# Designing a minibinder against holo-[acyl-carrier-protein] synthase

The target was holo-[acyl-carrier-protein] synthase: MATLGIGTTIVECVRIANMIDRHGEQFLLRVYTGSEIDRCVESAQASQMFASRWAAKEATLKAMNCYRQQIMWTDIEVVVDRATGPSISLYGRAQQWAEMHGIETLHVSLAACRTHATAYVVATDED

The starting binder was: MSKKEKLDKEEKELLKFLSKLLSMPEKVLLQVFEITKLSIKELIKILKEKYPNYKKFYKSGKNLIDNEEAQELAIAIKAIFQKYYEKNQ

Modelled complex:
């Protein structure tokens, strides 16, 4: 197994909350998938959940070295299973980029507290 | 010997805990340590100095995601990884 890239992002939860307050649905639909929005809006910690997924999308772009490739943020989907943990699903141009560069798996770690959210993404050529 | 077989008991315990805390396979975490040039022993030293109660989460189940204090520790550990990664770029 070889590591092809690593991305990390730390973001203040208030920054994401302010974007949501100022732009509302326009921001949400530009950044998040329908499934992500549905998962986050029902939580008492919605701001943290949006922020951690925002951080994961940016960290994925860094790990794949592809943020200059006009990848839609909705093509990077964060899925959290409480039994198996978080994972990244890719679509569209993000998926095509990963295939071209031999990226088989994106390993993701999410964390958030009241003030900050982080993601750490490791791209590998096998599971 | 495998990379895991070279680790002492405390190092193996931390690696197992980090895998649970960060939701990452141990083999991926070993790659992160290698790439960042941070040793597991050095991380243990940092945790003992700055987060001395970190072992209280060792017996926690899969509810670490909902535990605010555990999440703060996860953020701190990721920040340490990032610091070492940036030093060695």
């Amino acid at each position: 197994m070889a590591t092809l890239g690593i991305g990390t992002t730390i973001v203040e939860c208030v920054r994401i909350a302010n974007m949501i307050d100022r732009h509302g649905e326009q921001f949400l639909l530009r950044v998040y998938t329908g499934s992500e929005i549905d998962r986050c809006v029902e939580s008492a910690q919605a701001s943290q959940m949006f922020a951690s997924r925002w951080a994961a999308k940016e960290a994925t772009l860094k790990a794949m070295n592809c943020y200059r490739q006009q990848i839609m943020w909705t093509d990077i989907e964060v899925v959290v299973d409480r039994a198996t943990g978080p994972s990244i699903s890719l679509y569209g141009r993000a998926q095509q980029w990963a295939e071209m560069h031999g990226i088989e798996t994106l390993h993701v770690s999410l964390a958030a507290c009241r003030t900050h959210a982080t993601a750490y993404v490791v791209a590998t050529d096998e599971d | 010997m495998s990379k895991k077989e070279k680790l002492d008991k405390e190092e193996k315990e931390l690696l197992k805990f980090l895998s649970k805390l960060l939701s990452m396979p141990e083999k991926v975490l070993l790659q992160v340590f290698e790439i960042t040039k941070l040793s597991i022993k050095e991380l243990i030293k940092i945790l003992k100095e700055k987060y001395p109660n970190y072992k209280k989460f060792y017996k926690s189940g899969k509810n670490l995601i909902d535990n605010e204090e555990a999440q703060e520790l996860a953020i701190a550990i990721k920040a340490i990884f990032q610091k070492y990664y940036e030093k060695n770029q």

All structures and effects on binding described here were a model's predictions, presumably reasonable but never measured.

## The binder's loop at Met24 and the helix after it

Trial 1 changed Met24 to Val in a binder loop, where methionine lay against the target's strand residues His107, Val108, Ser109, Tyr120 and Val122. The variant was predicted to bind far worse. The model could not place it reliably, perhaps because valine was too short to cover this patch.

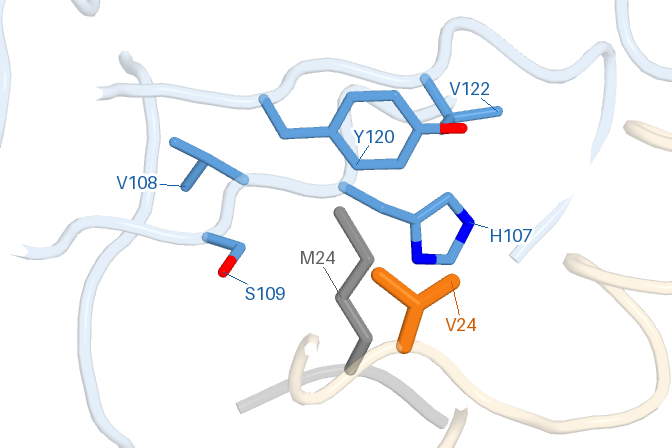
Met24 to Val, with the old side chain gray, the new one orange, and target His107, Val108, Ser109, Tyr120 and Val122 blue. In every panel, a dashed line is a polar contact in that particular model; a bond that most other predictions lack is treated as absent in the text.

Trial 2 combined Met24 to Ser with Glu72 to Asp, in helix 5, where glutamate touched the target's Cys113. The calculation strongly disfavored the pair. No dependable complex emerged. Serine probably gave up nonpolar contact, but its effect was not isolated.

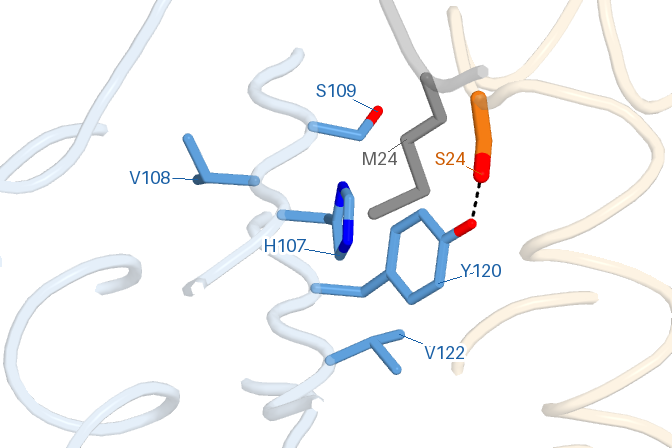
Met24 to Ser beside target His107, Val108, Ser109, Tyr120 and Val122.

Trial 3 changed Val32 to Ala in helix 2, where valine rested on the target's Tyr120. This was predicted to be harmful. The binder's placement became uncertain, suggesting that valine's methyl groups had helped seat it against the aromatic ring.

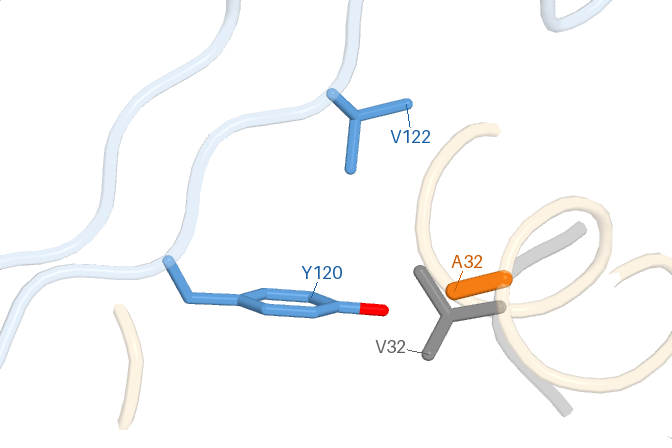
Val32 to Ala beside target Tyr120 and Val122.

## Helix 5 and the target's Cys113 and Ile10

Trial 4 made Glu72 to Asp alone, shortening the side chain that met the target's Cys113. By the model, the variant was much less likely to bind. There were no trustworthy contacts to inspect, but with the charge unchanged, shorter reach or aspartate's poorer fit in helices was a plausible cause.

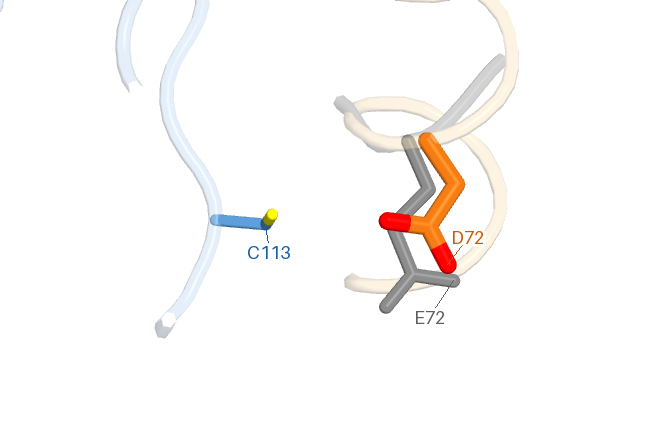
Glu72 to Asp near target Cys113, with the variant laid onto the earlier design's pose.

Trial 5, still from the starting binder, changed Glu72 to Met at the same contact. It was predicted to bind better and became the working design. Methionine also touched the target's Cys113, and probably suited it by offering similar reach with a nonpolar tip.

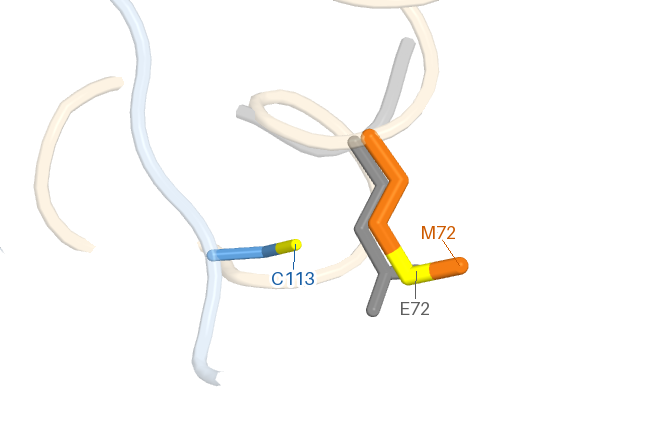
Glu72 to Met beside target Cys113.

Trial 6 paired Ala79 to Met with Phe81 to Ala. The old alanine had grazed the target's Ile10, and the phenylalanine had leaned on its Tyr120. The calculation favored the pair, and both entered the working design. Met79 now sat against Ile10, while Ala81 still reached Tyr120. Either added nonpolar contact or reduced crowding could have helped.

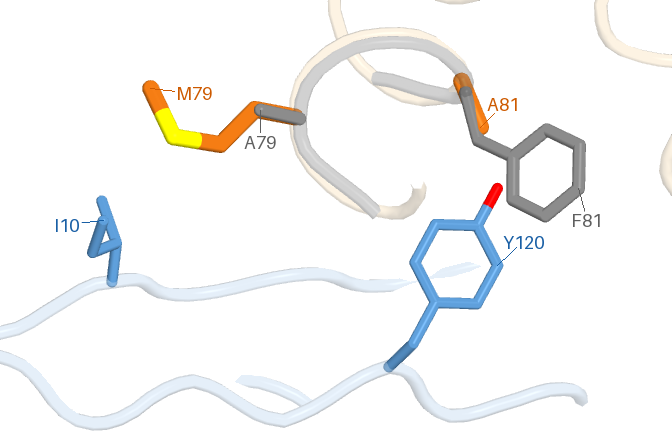
Ala79 to Met and Phe81 to Ala with target Ile10 and Tyr120.

## The target's N-terminus and strand face

Trial 7 made Gln31 to Lys and Ala74 to Lys. Glutamine had touched the target's Met1 and Ala2 and hydrogen-bonded to Met1 and Thr3, while alanine had only brushed its Ala111. The pair was predicted to be very harmful. Lys31 retained only contact with Met1, and Lys74 met Ala111 and bonded to the backbone of target Leu110. Losing glutamine's hydrogen bonds may have mattered, though either lysine could have been responsible.

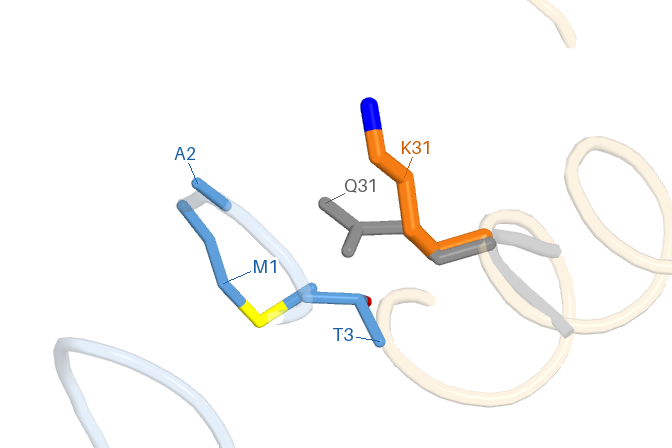
Gln31 to Lys beside target Met1, Ala2 and Thr3.

Trial 8 combined Lys78 to His with Met79 to Ala. Lysine had touched the target's Ser109 and Tyr120, hydrogen-bonding to the serine, and methionine had covered its Ile10. This variant was predicted to bind far better and became the working design. His78 bonded to target Ser109 and Thr118 and nestled against Ala119 and Tyr120. Ala79 made no lasting contact, and binder Gln82 gained a hydrogen bond to target Thr8. A compact ring bridging the hydroxyl groups was a likely explanation, although the substitutions were not separated.

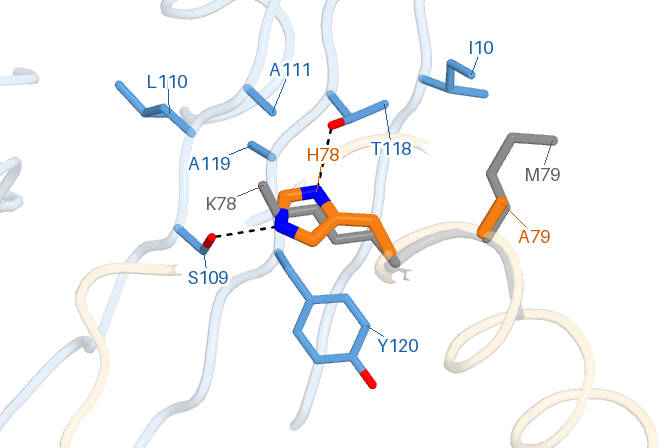
Lys78 to His and Met79 to Ala with target Ile10, Ser109, Thr118, Ala119 and Tyr120.

Trial 9 made Val28 to Arg and Gln82 to Ala. Valine had sat among the target's Met1, His107 and Val122, and glutamine had bonded to its Thr8. The calculation strongly disfavored the result. Arg28 hydrogen-bonded to target His107 and the Asp127 backbone but left Val122, while Ala82 touched Thr8 without bonding. Binder Met24 also lost some contacts, so the new bonds apparently could not offset the combined losses.

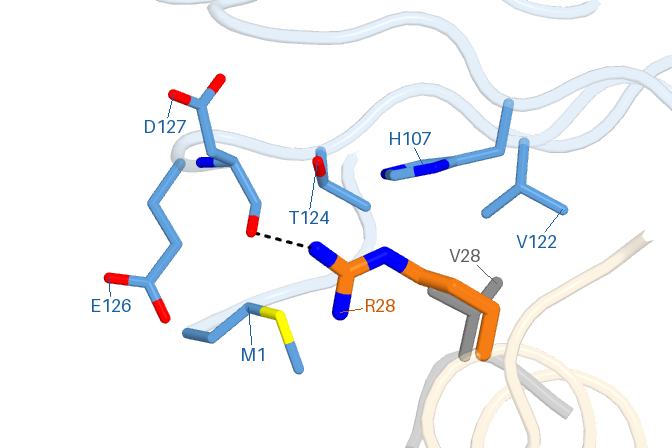
Val28 to Arg among target Met1, His107, Val122 and Asp127.

Trial 10 paired Ile35 to Val, against the target's Thr3 and Ile6, with Ala81 to Phe, against its Tyr120. The pair was predicted to be harmless but was not kept. Both positions held their partners, suggesting tolerance of different sizes, unless opposing effects cancelled.

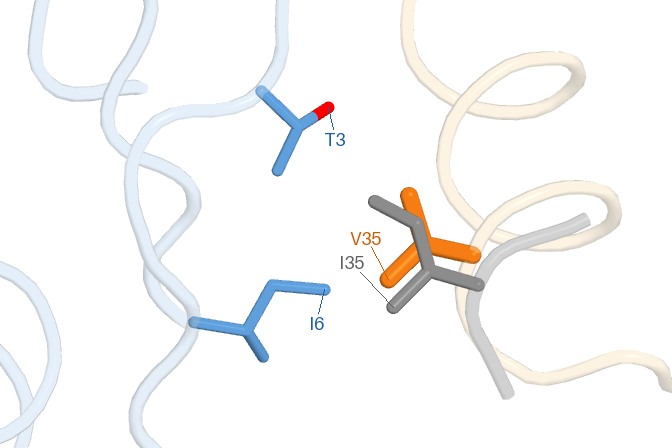
Ile35 to Val beside target Thr3 and Ile6.

## The middle of helix 5

Trial 11 changed His78 to Leu, replacing the ring that linked the target's Ser109 and Thr118. By the model, binding became much less likely. Leucine touched target Thr118 and Tyr120, but its side chain could not hydrogen-bond. This single substitution supported the idea that the site needed histidine's polar atoms as well as bulk.

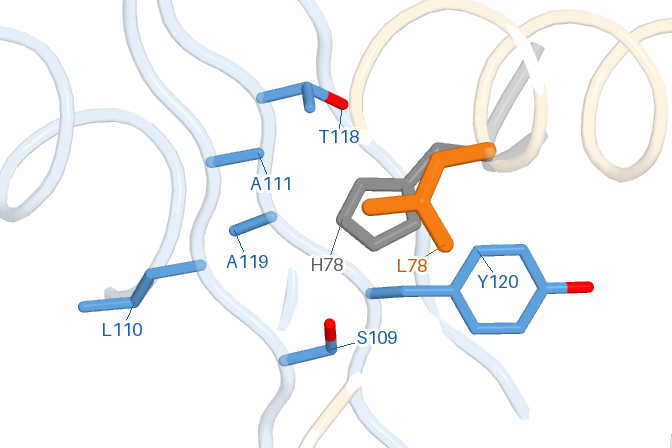
His78 to Leu among target Ser109, Thr118, Ala119 and Tyr120.

Trial 12 changed Ile75 to Lys, where isoleucine covered the target's Ala111, Ala112, Cys113 and Thr118. It was predicted to bind worse. Lysine lost both alanines, and binder Glu68 lost its contact with Cys113 and its bond to the target's Arg114 backbone. A flexible, charged chain probably fitted this largely nonpolar patch poorly.

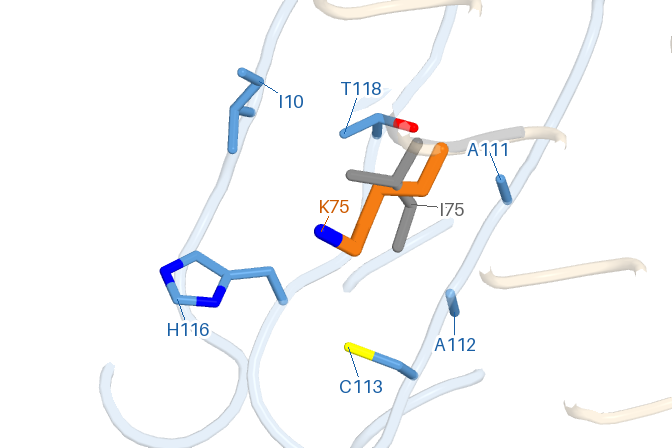
Ile75 to Lys beside target Ala111, Ala112, Cys113 and Thr118.

Trial 13 changed Ala74 to Ile, at the fringe of the target's Ala111. The calculation was essentially indifferent, and alanine stayed. Isoleucine made fuller contact with Ala111, but binder Leu22 and Glu68 lost hydrogen bonds, so gains and losses may have balanced.

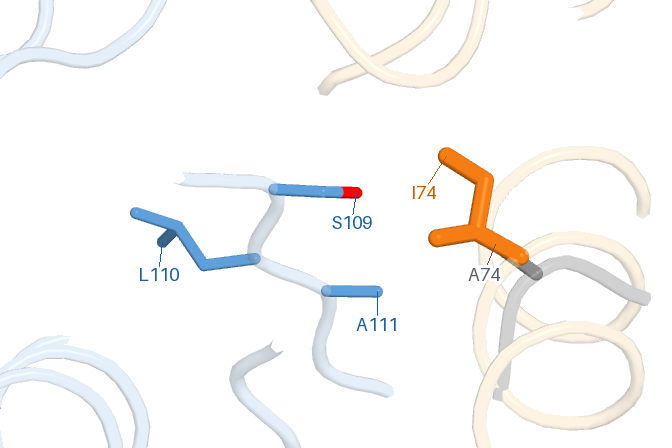
Ala74 to Ile beside target Ser109, Leu110 and Ala111.

Trial 14 combined Gln31 to Arg, at the hydrogen bonds to the target's N-terminus, with Ile75 to Phe, over its Ala111 and Ala112. Together they were predicted to be very harmful. Arg31 scarcely reached target Met1 and Thr3, while Phe75 left the alanines and lay on target Cys113, His116 and Thr118. Binder Lys27 and Glu68 lost hydrogen bonds, although others formed to target Tyr120. Either larger residue might have disturbed the fit.

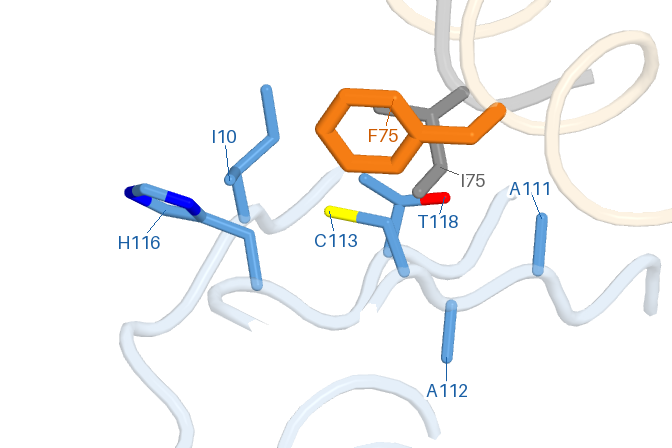
Ile75 to Phe among target Ala111, Ala112, Cys113, His116 and Thr118.

## The interface edges and the target's His107 patch

Trial 15 changed Ile65 to Gln in a binder loop that skimmed the target's Arg82. It was predicted to be harmless and was not adopted. Glutamine found no steady partner, suggesting that this position contributed little.

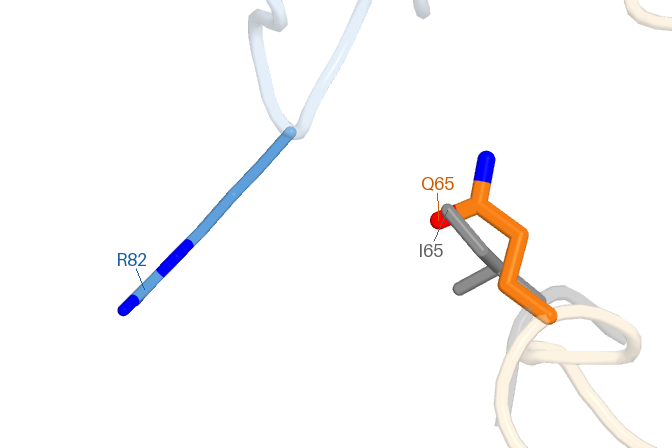
Ile65 to Gln near target Arg82.

Trial 16 made Val28 to Thr and Glu68 to Asn. Valine had touched the target's Met1, His107 and Val122, and glutamate had met its Cys113 and bonded to its Arg114 backbone. The variant was less likely to bind, by the model. Thr28 lost Met1, and Asn68 hardly reached its partners. Added polarity at 28, shorter reach at 68, or both could have been the cause.

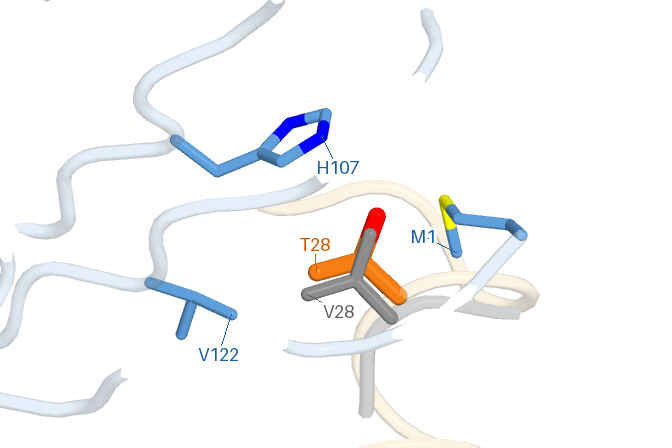
Val28 to Thr beside target Met1, His107 and Val122.

Trial 17 changed Met24 to Leu, over the target's His107, Val108, Ser109, Tyr120 and Val122. It was predicted to bind about as well, and methionine remained. Leucine lost Tyr120 and Val122 but held the rest. It presumably had enough nonpolar reach where valine had not, although valine had been tried in an earlier design.

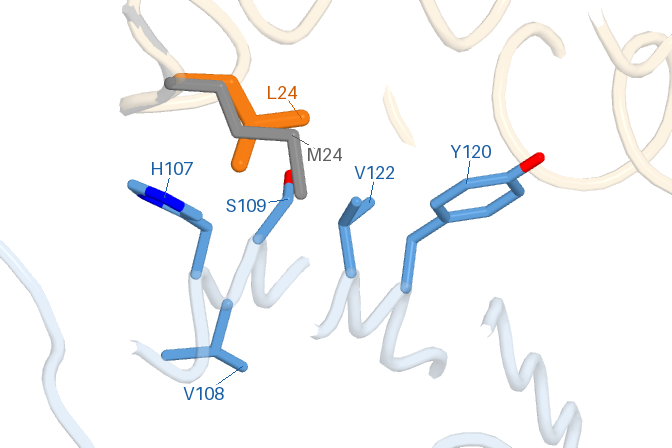
Met24 to Leu beside target His107, Val108, Ser109, Tyr120 and Val122.

Trial 18 changed Tyr85 to Gln, where the ring lay on the target's Ile6. The calculation showed no clear preference, so tyrosine stayed. Glutamine kept that contact and bonded to the Ile6 backbone, perhaps compensating for the bond lost between binder Gln82 and target Thr8.

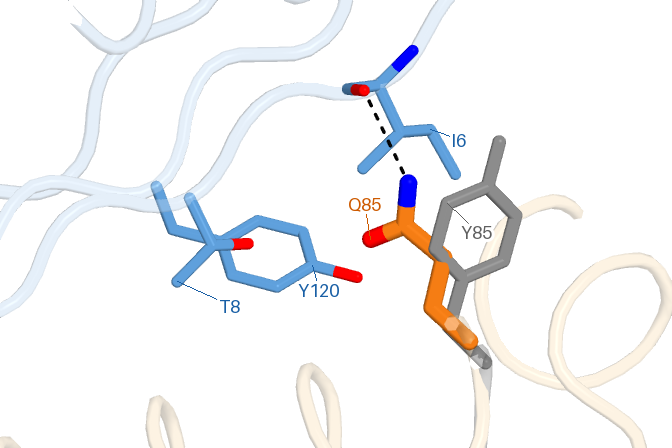
Tyr85 to Gln with target Ile6, Thr8 and Tyr120.

## The whole interface

The best design came from trial 8 and carried Glu72 to Met, Lys78 to His and Phe81 to Ala, with position 79 back at alanine. It was predicted to bind far better than the starting binder, through a confidently modelled interface.

Its sequence was: MSKKEKLDKEEKELLKFLSKLLSMPEKVLLQVFEITKLSIKELIKILKEKYPNYKKFYKSGKNLIDNEEAQMLAIAIHAIAQKYYEKNQ

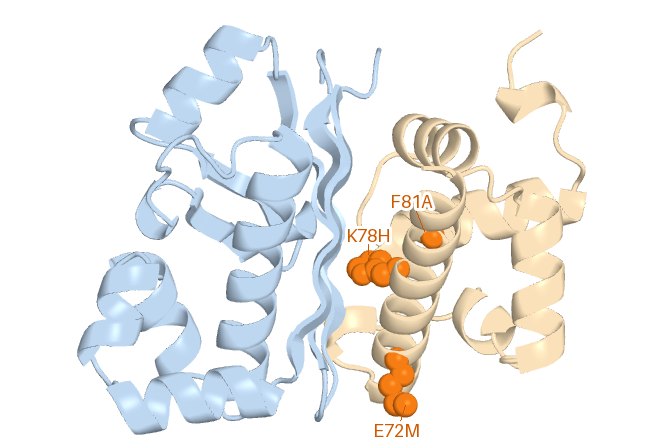
The final complex, with the target pale blue, the binder pale orange, and side chains that differ from the start as orange spheres.

The predictions favored a binder that covered the target's strands and Cys113 loop with nonpolar side chains while hydrogen-bonding to its Ser109 and Thr118. Histidine at binder position 78 supplied those bonds. Single substitutions also supported methionine or leucine at 24, valine at 32, methionine at 72 and isoleucine at 75. Paired substitutions suggested, less firmly, keeping the binder's Val28, Gln31, Glu68 and Gln82. Positions 65, 74 and 85 each tolerated a replacement, as did 35 and 81 together.

The calculation disfavored shortening the side chains at 24, 32 or 72, replacing the histidine at 78 with leucine, and putting lysine at 75. Every variant that introduced lysine or arginine at the interface was predicted to bind worse, even when new hydrogen bonds formed, although most also carried a second substitution.